Mutational analysis of a nanobody designed against a GpW family protein

The starting design is a 125-residue nanobody that sits along an exposed strand of its target, a GpW family protein from Pseudomonadota, and reaches across to the neighbouring helices. All structures and outcomes here are computed, and none has been checked by experiment.

Target sequence: MATIDERIAALEDAIATGAKKVIFHSGGTRREVEYHSLKDVREALNDLRARKSGRSRTILAALD

Starting nanobody sequence: DVQLVESGGGLVQPGGSLRLSCAASGRTVSDLLTGWFRQAPGKAREFVVAIGSNIRFGDAVSLEGRFTISRDNAKNTVYLQINSLRPEDTAVYYCASPDDYDDDTVWDPEDYDYWGQGTLVTVSS

Folding the sequences together gives this model.
């Protein structure tokens, strides 16, 4: 599995290039995630940054 | 509760094409993540491709462009189109869906909650 830093960098690169398709290496293989929009890419990036900071999505959902 | 039923497997020649179906009941496929896995004889079940509401997931197998996932909401069915079939594509193909997922968990069969019975694809030489 790619590290959280590697996944963040791939999403940042996709945003910088205007791509909605993100490619990274995990589990010894090349993996691709295709989002509907750049908005969805930014949301995924925000989620990963929150996970790196130690906050879980479950805690954030419960605060809604 | 989600029930999944695969169909469309069979014996094909190398270079041929096949479309697998994953018919869902209990929930609308537009609200699910539906993944395709395959298991060759003597091997672990491996991820192929998945489709969610506004997202697709693929790996080296699907990145070759031979595997195309699609969804037909009217039939509540997800399709896997396999082109340019090779002997190494011989496997039992499963569709599956998790209760919840993220970009860490979508790749592992252990994180999927609902499974079909499987459909056998055999590519003869």
């Amino acid at each position: 599995m790619a590290t959280i830093d590697e996944r963040i960098a791939a999403l940042e690169d996709a945003i910088a290039t205007g791509a909605k398709k993100v490619i990274f290496h995990s589990g010894g293989t090349r993996r691709e995630v295709e989002y509907h929009s750049l908005k969805d890419v930014r949301e995924a990036l925000n989620d990963l940054r929150a996970r790196k900071s130690g906050r879980s999505r479950t805690i954030l959902a419960a605060l809604d | 509760d989600v029930q999944l039923v695969e169909s469309g497997g069979g014996l094909v020649q190398p270079g041929g094409s096949l479309r697998l179906s994953c018919a869902a009941s209990g929930r609308t496929v537009s609200d699910l993540l539906t993944g395709w896995f395959r298991q060759a004889p003597g091997k672990a079940r491996e991820f192929v491709v998945a489709i969610g509401s506004n997202i697709r997931f693929g790996d080296a197998v699907s990145l070759e462009g031979r595997f195309t996932i699609s969804r037909d909401n009217a039939k509540n069915t997800v399709y896997l189109q396999i082109n340019s079939l090779r002997p190494e594509d011989t496997a039992v193909y499963y569709c599956a869906s998790p209760d919840d997922y993220d970009d860490d968990t979508v790749w592992d069969p252990e994180d999927y909650d609902y499974w079909g019975q499987g459909t056998l694809v055999t590519v003869s030489s």

Residues are numbered sequentially along each chain, without an antibody numbering scheme. In and just after CDR2, nanobody Asn54, Arg56, Gly58 and Ala60 form backbone hydrogen bonds with target His36, Glu34, Glu32 and Arg30, respectively, as in a shared β-sheet. In CDR3, Asp103 and Asp104 form salt bridges with the target's helical Arg7 and Arg51, while Trp107 rests on target Arg31 and Val33. All mutations are in the nanobody, and each mutant is compared with the parent sequence, the best design up to that point.

(1) D103F performs about as well as the parent sequence in silico and is not retained. Asp103 gives up its salt bridges to target Arg7 and Arg51, and the new ring packs against target Arg7, Phe24 and Val33. The nanobody shifts, and its Asp104 also loses Arg51, so the added packing may merely offset the lost charge pairing.

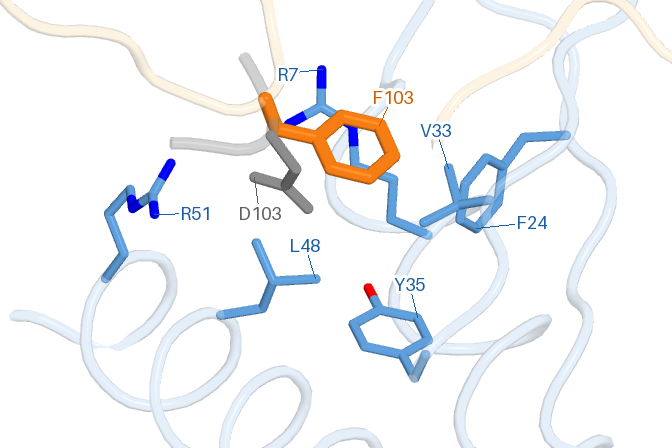
D103F beside target Arg7, Phe24, Val33 and Arg51, with the old side chain in gray, the new one in orange and target residues in blue. Here and below, any dashes link polar atoms that lie close in one sampled model; the text counts only contacts that most of the models share.

(2) The mutant combining N54Q, F57L, G58E and D104G is expected to be a weaker binder. It has no reliable placement on the target. The mutations affect Asn54's hydrogen bond to target Asp40, Phe57's packing on target Val33, the strand pairing at Gly58 and Asp104's salt bridges, and their effects cannot be separated.

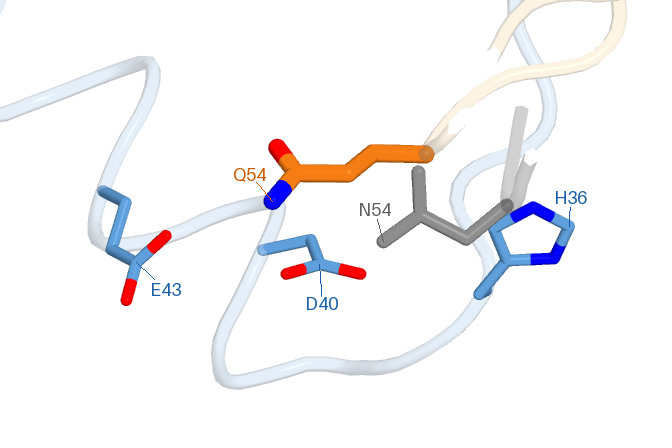
N54Q with target His36, Asp40 and Glu43.

(3) D104W is expected to leave affinity essentially unchanged. Tryptophan trades the aspartate's salt bridges for packing on target Ala2, Arg7 and Phe24. As the nanobody moves, its Asp103 leaves the arginines to hydrogen-bond with target Tyr35, and its Arg56 loses the salt bridge to target Glu34. Aromatic packing again appears to compensate for lost charge pairs without surpassing them.

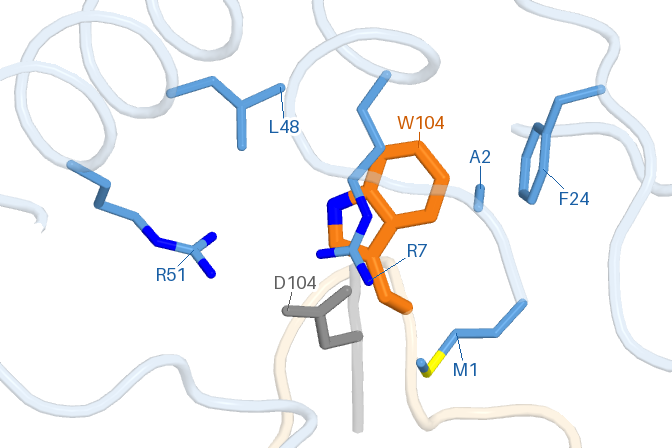
D104W with target Ala2, Arg7, Phe24 and Arg51.

(4) With D102S, performance in silico is about level with the parent sequence. Asp102 only grazes target Arg51, and serine is similarly peripheral, brushing target Arg51 and Leu60. In this arrangement the position seems to contribute little.

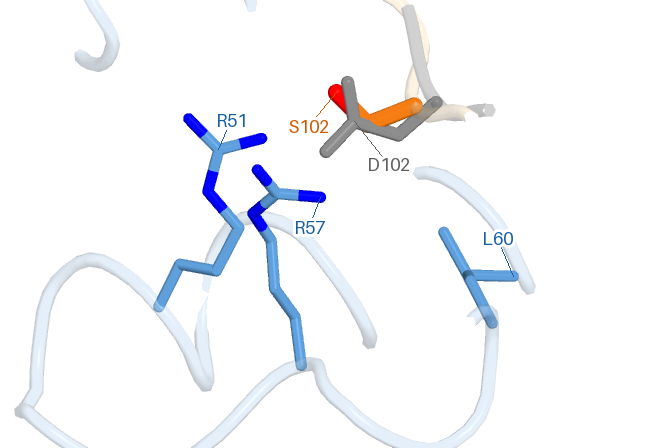
D102S near target Arg51, Arg57 and Leu60.

(5) D59W is expected to reduce affinity. Asp59 makes only glancing contact with target Thr29, Arg30 and Arg31, yet the mutant yields no dependable complex. A bulky ring may disturb the backbone pairing on either side, or the negative charge may be useful near the arginines.

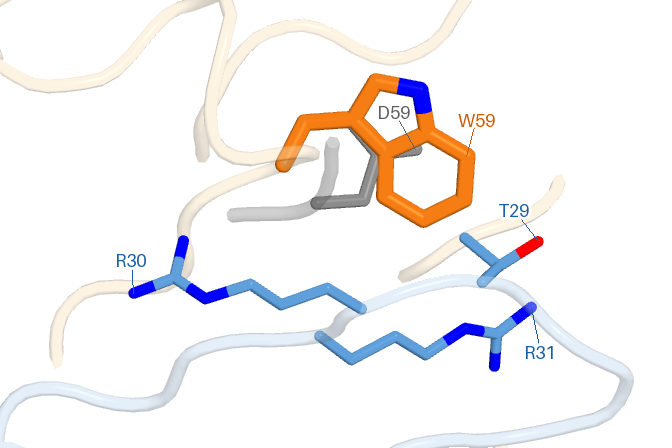
D59W beside target Thr29, Arg30 and Arg31.

(6) D104I underperforms by a wide margin in silico. The salt bridges to target Arg7 and Arg51 are removed, and no convincing binding mode remains. Since tryptophan is tolerated here, hydrophobicity alone is apparently insufficient; a short, β-branched side chain may be unable to reach the surface that a ring covers.

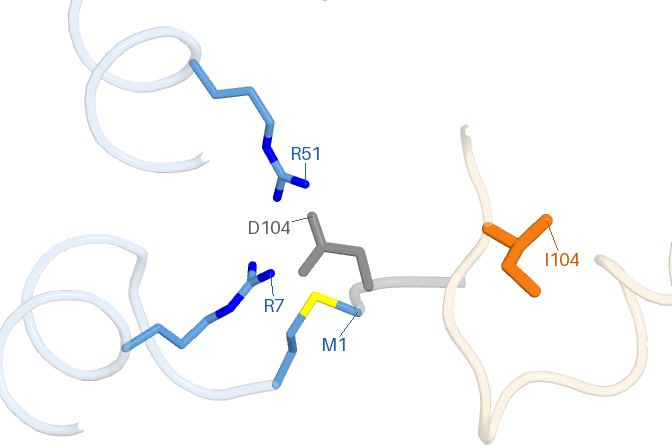
D104I laid onto the earlier design's pose, with target Met1, Arg7 and Arg51.

(7) Together, F57V, D59E, Y101P and D102E are expected to give a much weaker binder. Its position on the target is uncertain. Of the original residues, only Phe57 has a firm contact, with target Val33. Shrinking it could be costly, as could constraining CDR3 with proline, but neither is tested alone.

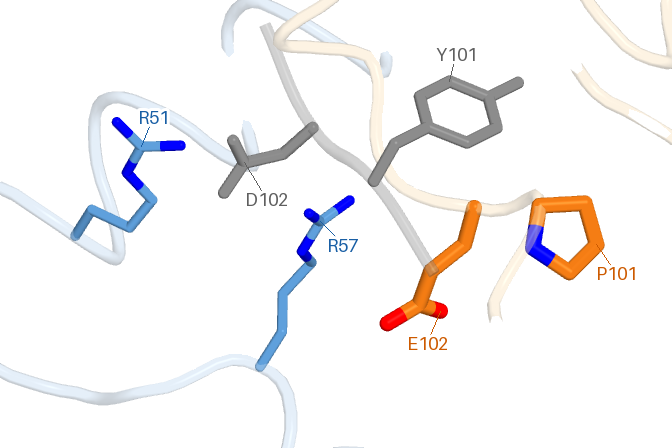
D102E and Y101P laid onto the earlier design's pose, near target Arg51 and Arg57.

(8) The combination of I55F, D102T, D103N and W107T underperforms in silico. No well-defined complex emerges. The mutations enlarge Ile55 where it meets target Val33 and Tyr35, neutralize Asp103 and remove the ring lying on target Arg31 and Val33. Any of these could contribute.

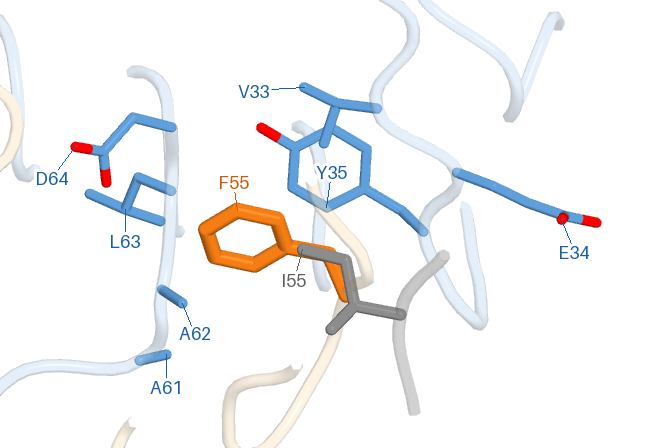
I55F with target Val33, Glu34 and Tyr35.

(9) R56P, Y101W, D103F and D104S are jointly expected to reduce affinity sharply. The mutant cannot be placed with confidence. Proline lacks the amide hydrogen used in strand pairing, which may break the backbone link from position 56 to target Glu34. The aspartates that engage target Arg7 and Arg51 also disappear, so the cause remains unresolved.

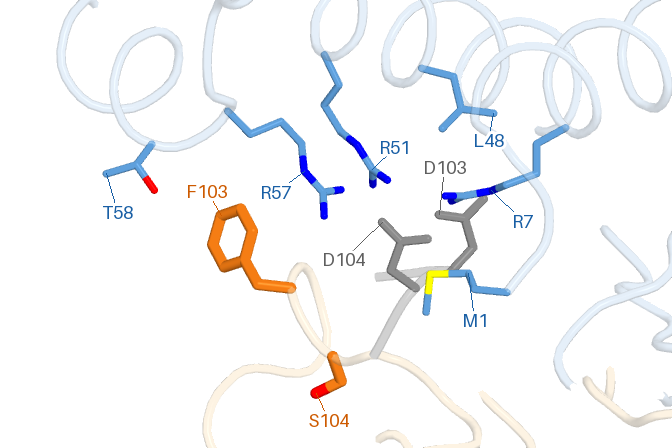
D103F and D104S laid onto the earlier design's pose, near target Arg7, Leu48 and Arg51.

(10) G58R outperforms the parent sequence in silico and replaces it. Arginine keeps the backbone hydrogen bond to target Glu32 and adds salt bridges to target Glu32 and Glu34, although it lies near the like-charged target Lys21. Nanobody Arg56 loses its own salt bridge to Glu34, and Trp107 leaves target Val33. The gain could reflect the new charge pairs or simply the replacement of a flexible glycine within a strand.

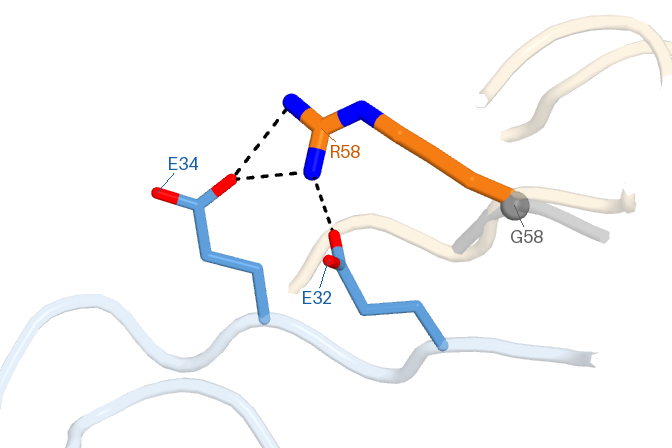
G58R with target Glu32 and Glu34.

(11) The mutant carrying I55A, D104F, W107F and D108E is expected to be a stronger binder, and becomes the parent sequence. Phe104 exchanges a salt bridge to target Arg7 for packing on target Arg7, Leu11, Val22, Phe24 and Leu48, a largely nonpolar patch spanning helices and strands. Phe107 keeps target Arg31 and adds Phe24, the longer Glu108 reaches Arg31 to form a salt bridge, and Ala55 retains target Tyr35 but loses Val33. The nanobody repositions, so that Asp102 pairs with target Arg7, Asp103 turns to Tyr35, and Arg58 clears target Lys21. Covering the patch plausibly helps, but the credit belongs to the set.

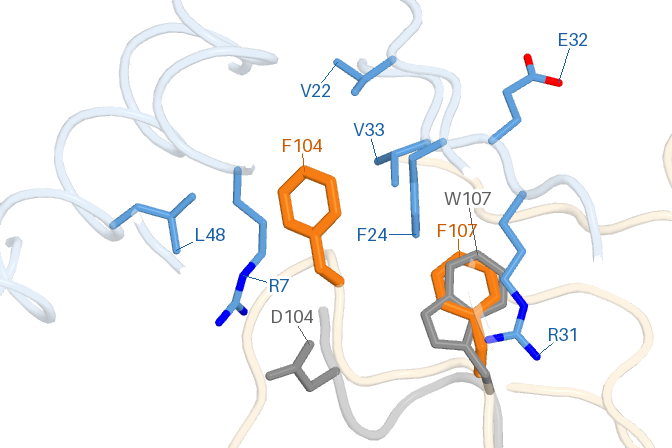
D104F and W107F with target Arg7, Val22, Phe24, Arg31 and Leu48.

(12) R58D is expected to enhance affinity and is carried forward. Aspartate preserves the backbone hydrogen bond to target Glu32 but abandons the salt bridges to target Glu32 and Glu34. The contacts do not explain the gain. That opposite charges each improve on their predecessor suggests that the salt bridges are dispensable and that the backbone pairing is the more important feature.

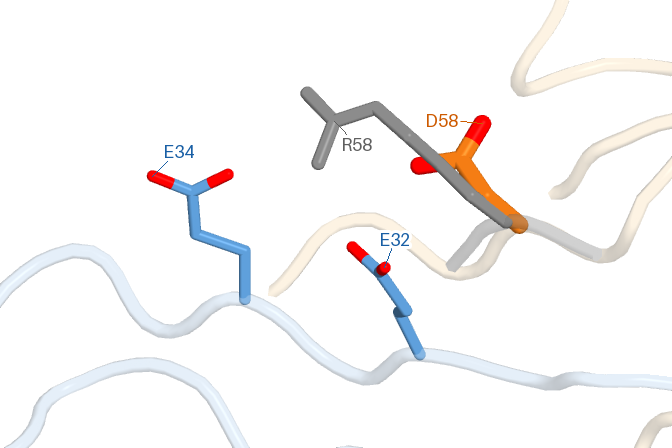
R58D with target Glu32 and Glu34.

(13) F107V is expected to produce a far weaker binder. Phe107 lies against target Phe24 and Arg31, and with valine the model finds no trustworthy arrangement. A broad, flat side chain is probably needed to cover both.

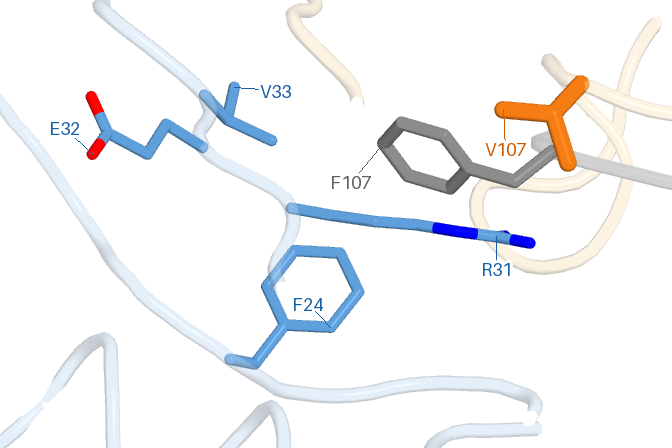
F107V with target Phe24, Arg31, Glu32 and Val33.

(14) F107Y underperforms the parent sequence in silico. Tyrosine retains the packing on target Phe24 and Arg31 and adds a hydrogen bond to the backbone of target Glu32. The ring thus seems to preserve the interface better than valine, but the extra bond may not repay the cost of removing water from a hydroxyl group.

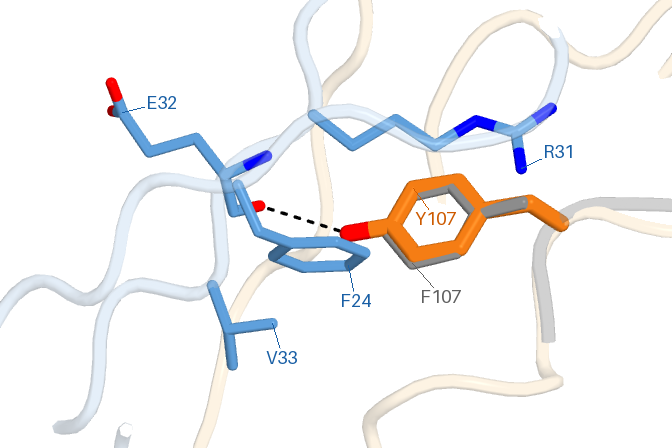
F107Y with target Phe24, Arg31, Glu32 and Val33.

(15) D103F, now in the updated background, is expected to enhance affinity and joins the parent sequence. In place of the aspartate's contact with target Tyr35, the ring packs on target Arg7, Leu11, Phe24, Val33 and Leu48. Nanobody Phe104 leaves Leu11, Val22 and Leu48 and picks up target Ala2, while Asp102 gains a salt bridge to target Arg51 and Asp59 settles against target Arg31. The same mutation was neutral in mutant 1. The likely difference is that Asp103 no longer has salt bridges to sacrifice, with Asp102 now serving the arginines.

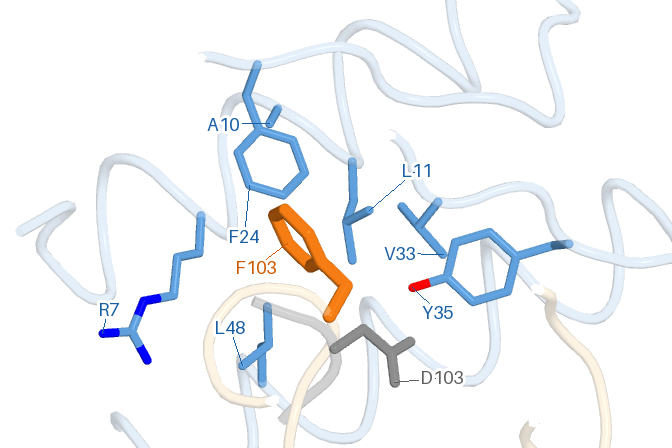
D103F with target Arg7, Leu11, Phe24, Val33, Tyr35 and Leu48.

(16) In silico, T105E underperforms severely. Thr105 scarcely meets target Arg7, whereas glutamate packs against it and forms a salt bridge. Meanwhile, nanobody Asp59 loses target Arg31 and Phe104 loses target Ser26. Glutamate may compete with Asp102 for Arg7 or strain the loop, but the contacts do not account for so large a decline.

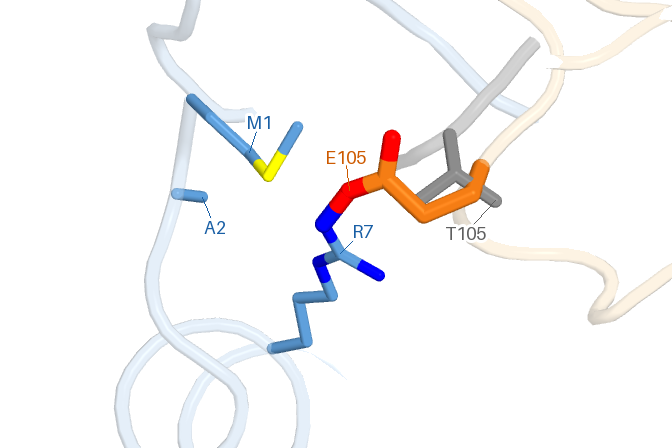
T105E with target Met1, Ala2 and Arg7.

(17) Combining R56S, F57Y, Y101R and F103R is expected to reduce affinity greatly. No credible binding geometry is obtained. Arginine at 103 would put a charge into the nonpolar patch, and both new arginines would lie near target Arg51, whose partners include the Tyr101 backbone. These are plausible liabilities, although the CDR2 mutations facing target Glu34 and Val33 may also contribute.

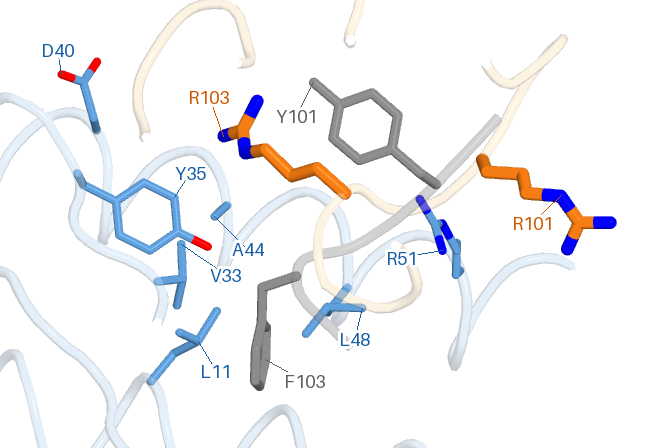
F103R and Y101R laid onto the earlier design's pose, near target Leu11, Val33, Leu48 and Arg51.

(18) The mutant with N54Y, Y101D, D102E and E108D is expected to be a much weaker binder. Tyr54 keeps the backbone bond to target His36 and adds packing on target Tyr35, but the nanobody shifts and positions 101, 102 and 108 all disengage. Their links to target Arg7, Arg31 and Arg51 vanish, as do Asp100's salt bridge to Arg51 and Phe103's packing on target Arg7 and Leu11. Preserving charge at 102 and 108 does not preserve their contacts here, suggesting that side-chain length matters, though no mutation is isolated.

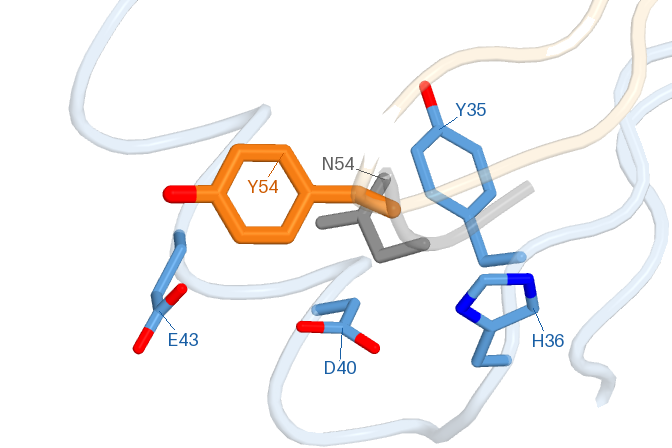
N54Y with target Tyr35, His36, Asp40 and Glu43.

The best design overall is mutant 15, which differs from the start by I55A, G58D, D103F, D104F, W107F and D108E. It far outperforms the starting design in silico, and its interface is predicted with confidence.

Final nanobody sequence: DVQLVESGGGLVQPGGSLRLSCAASGRTVSDLLTGWFRQAPGKAREFVVAIGSNARFDDAVSLEGRFTISRDNAKNTVYLQINSLRPEDTAVYYCASPDDYDFFTVFEPEDYDYWGQGTLVTVSS

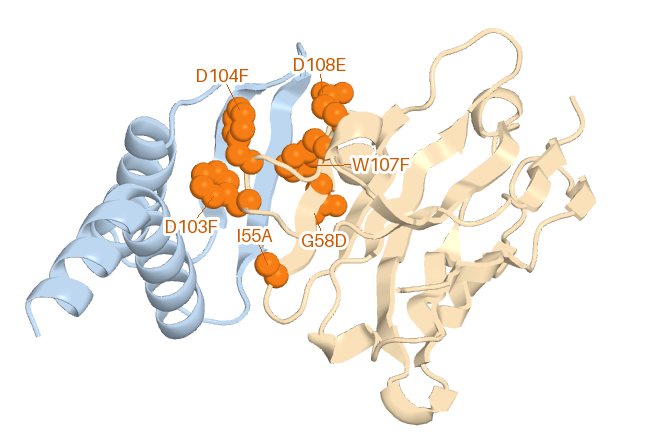
The final complex, with the target in pale blue, the nanobody in pale orange and side chains that differ from the start as orange spheres.

Against this target, the predictions favor a binder that pairs its backbone with the exposed strand, using positions 54, 56, 58 and 60 opposite target His36, Glu34, Glu32 and Arg30. Aspartate is preferred at 58, and the best design keeps Phe57 on target Val33. They also favor aromatic coverage around target Phe24, with Phe103 reaching target Leu11, Val33 and Leu48, Phe104 lying toward the target's N-terminus, and Phe107 against target Arg31. Acidic residues border this cluster: Asp100 and Asp102 pair with target Arg51, Asp102 also with Arg7, and Glu108 with Arg31.

The predictions disfavor tryptophan at 59, isoleucine at 104, glutamate at 105, and valine or tyrosine at 107. Proline in the paired strand and positive charge in the nonpolar patch are also suspect, though tested only in combinations. An added salt bridge or hydrogen bond does not by itself improve a design, and replacing an aspartate with a ring appears most useful when another residue takes over its charged partners.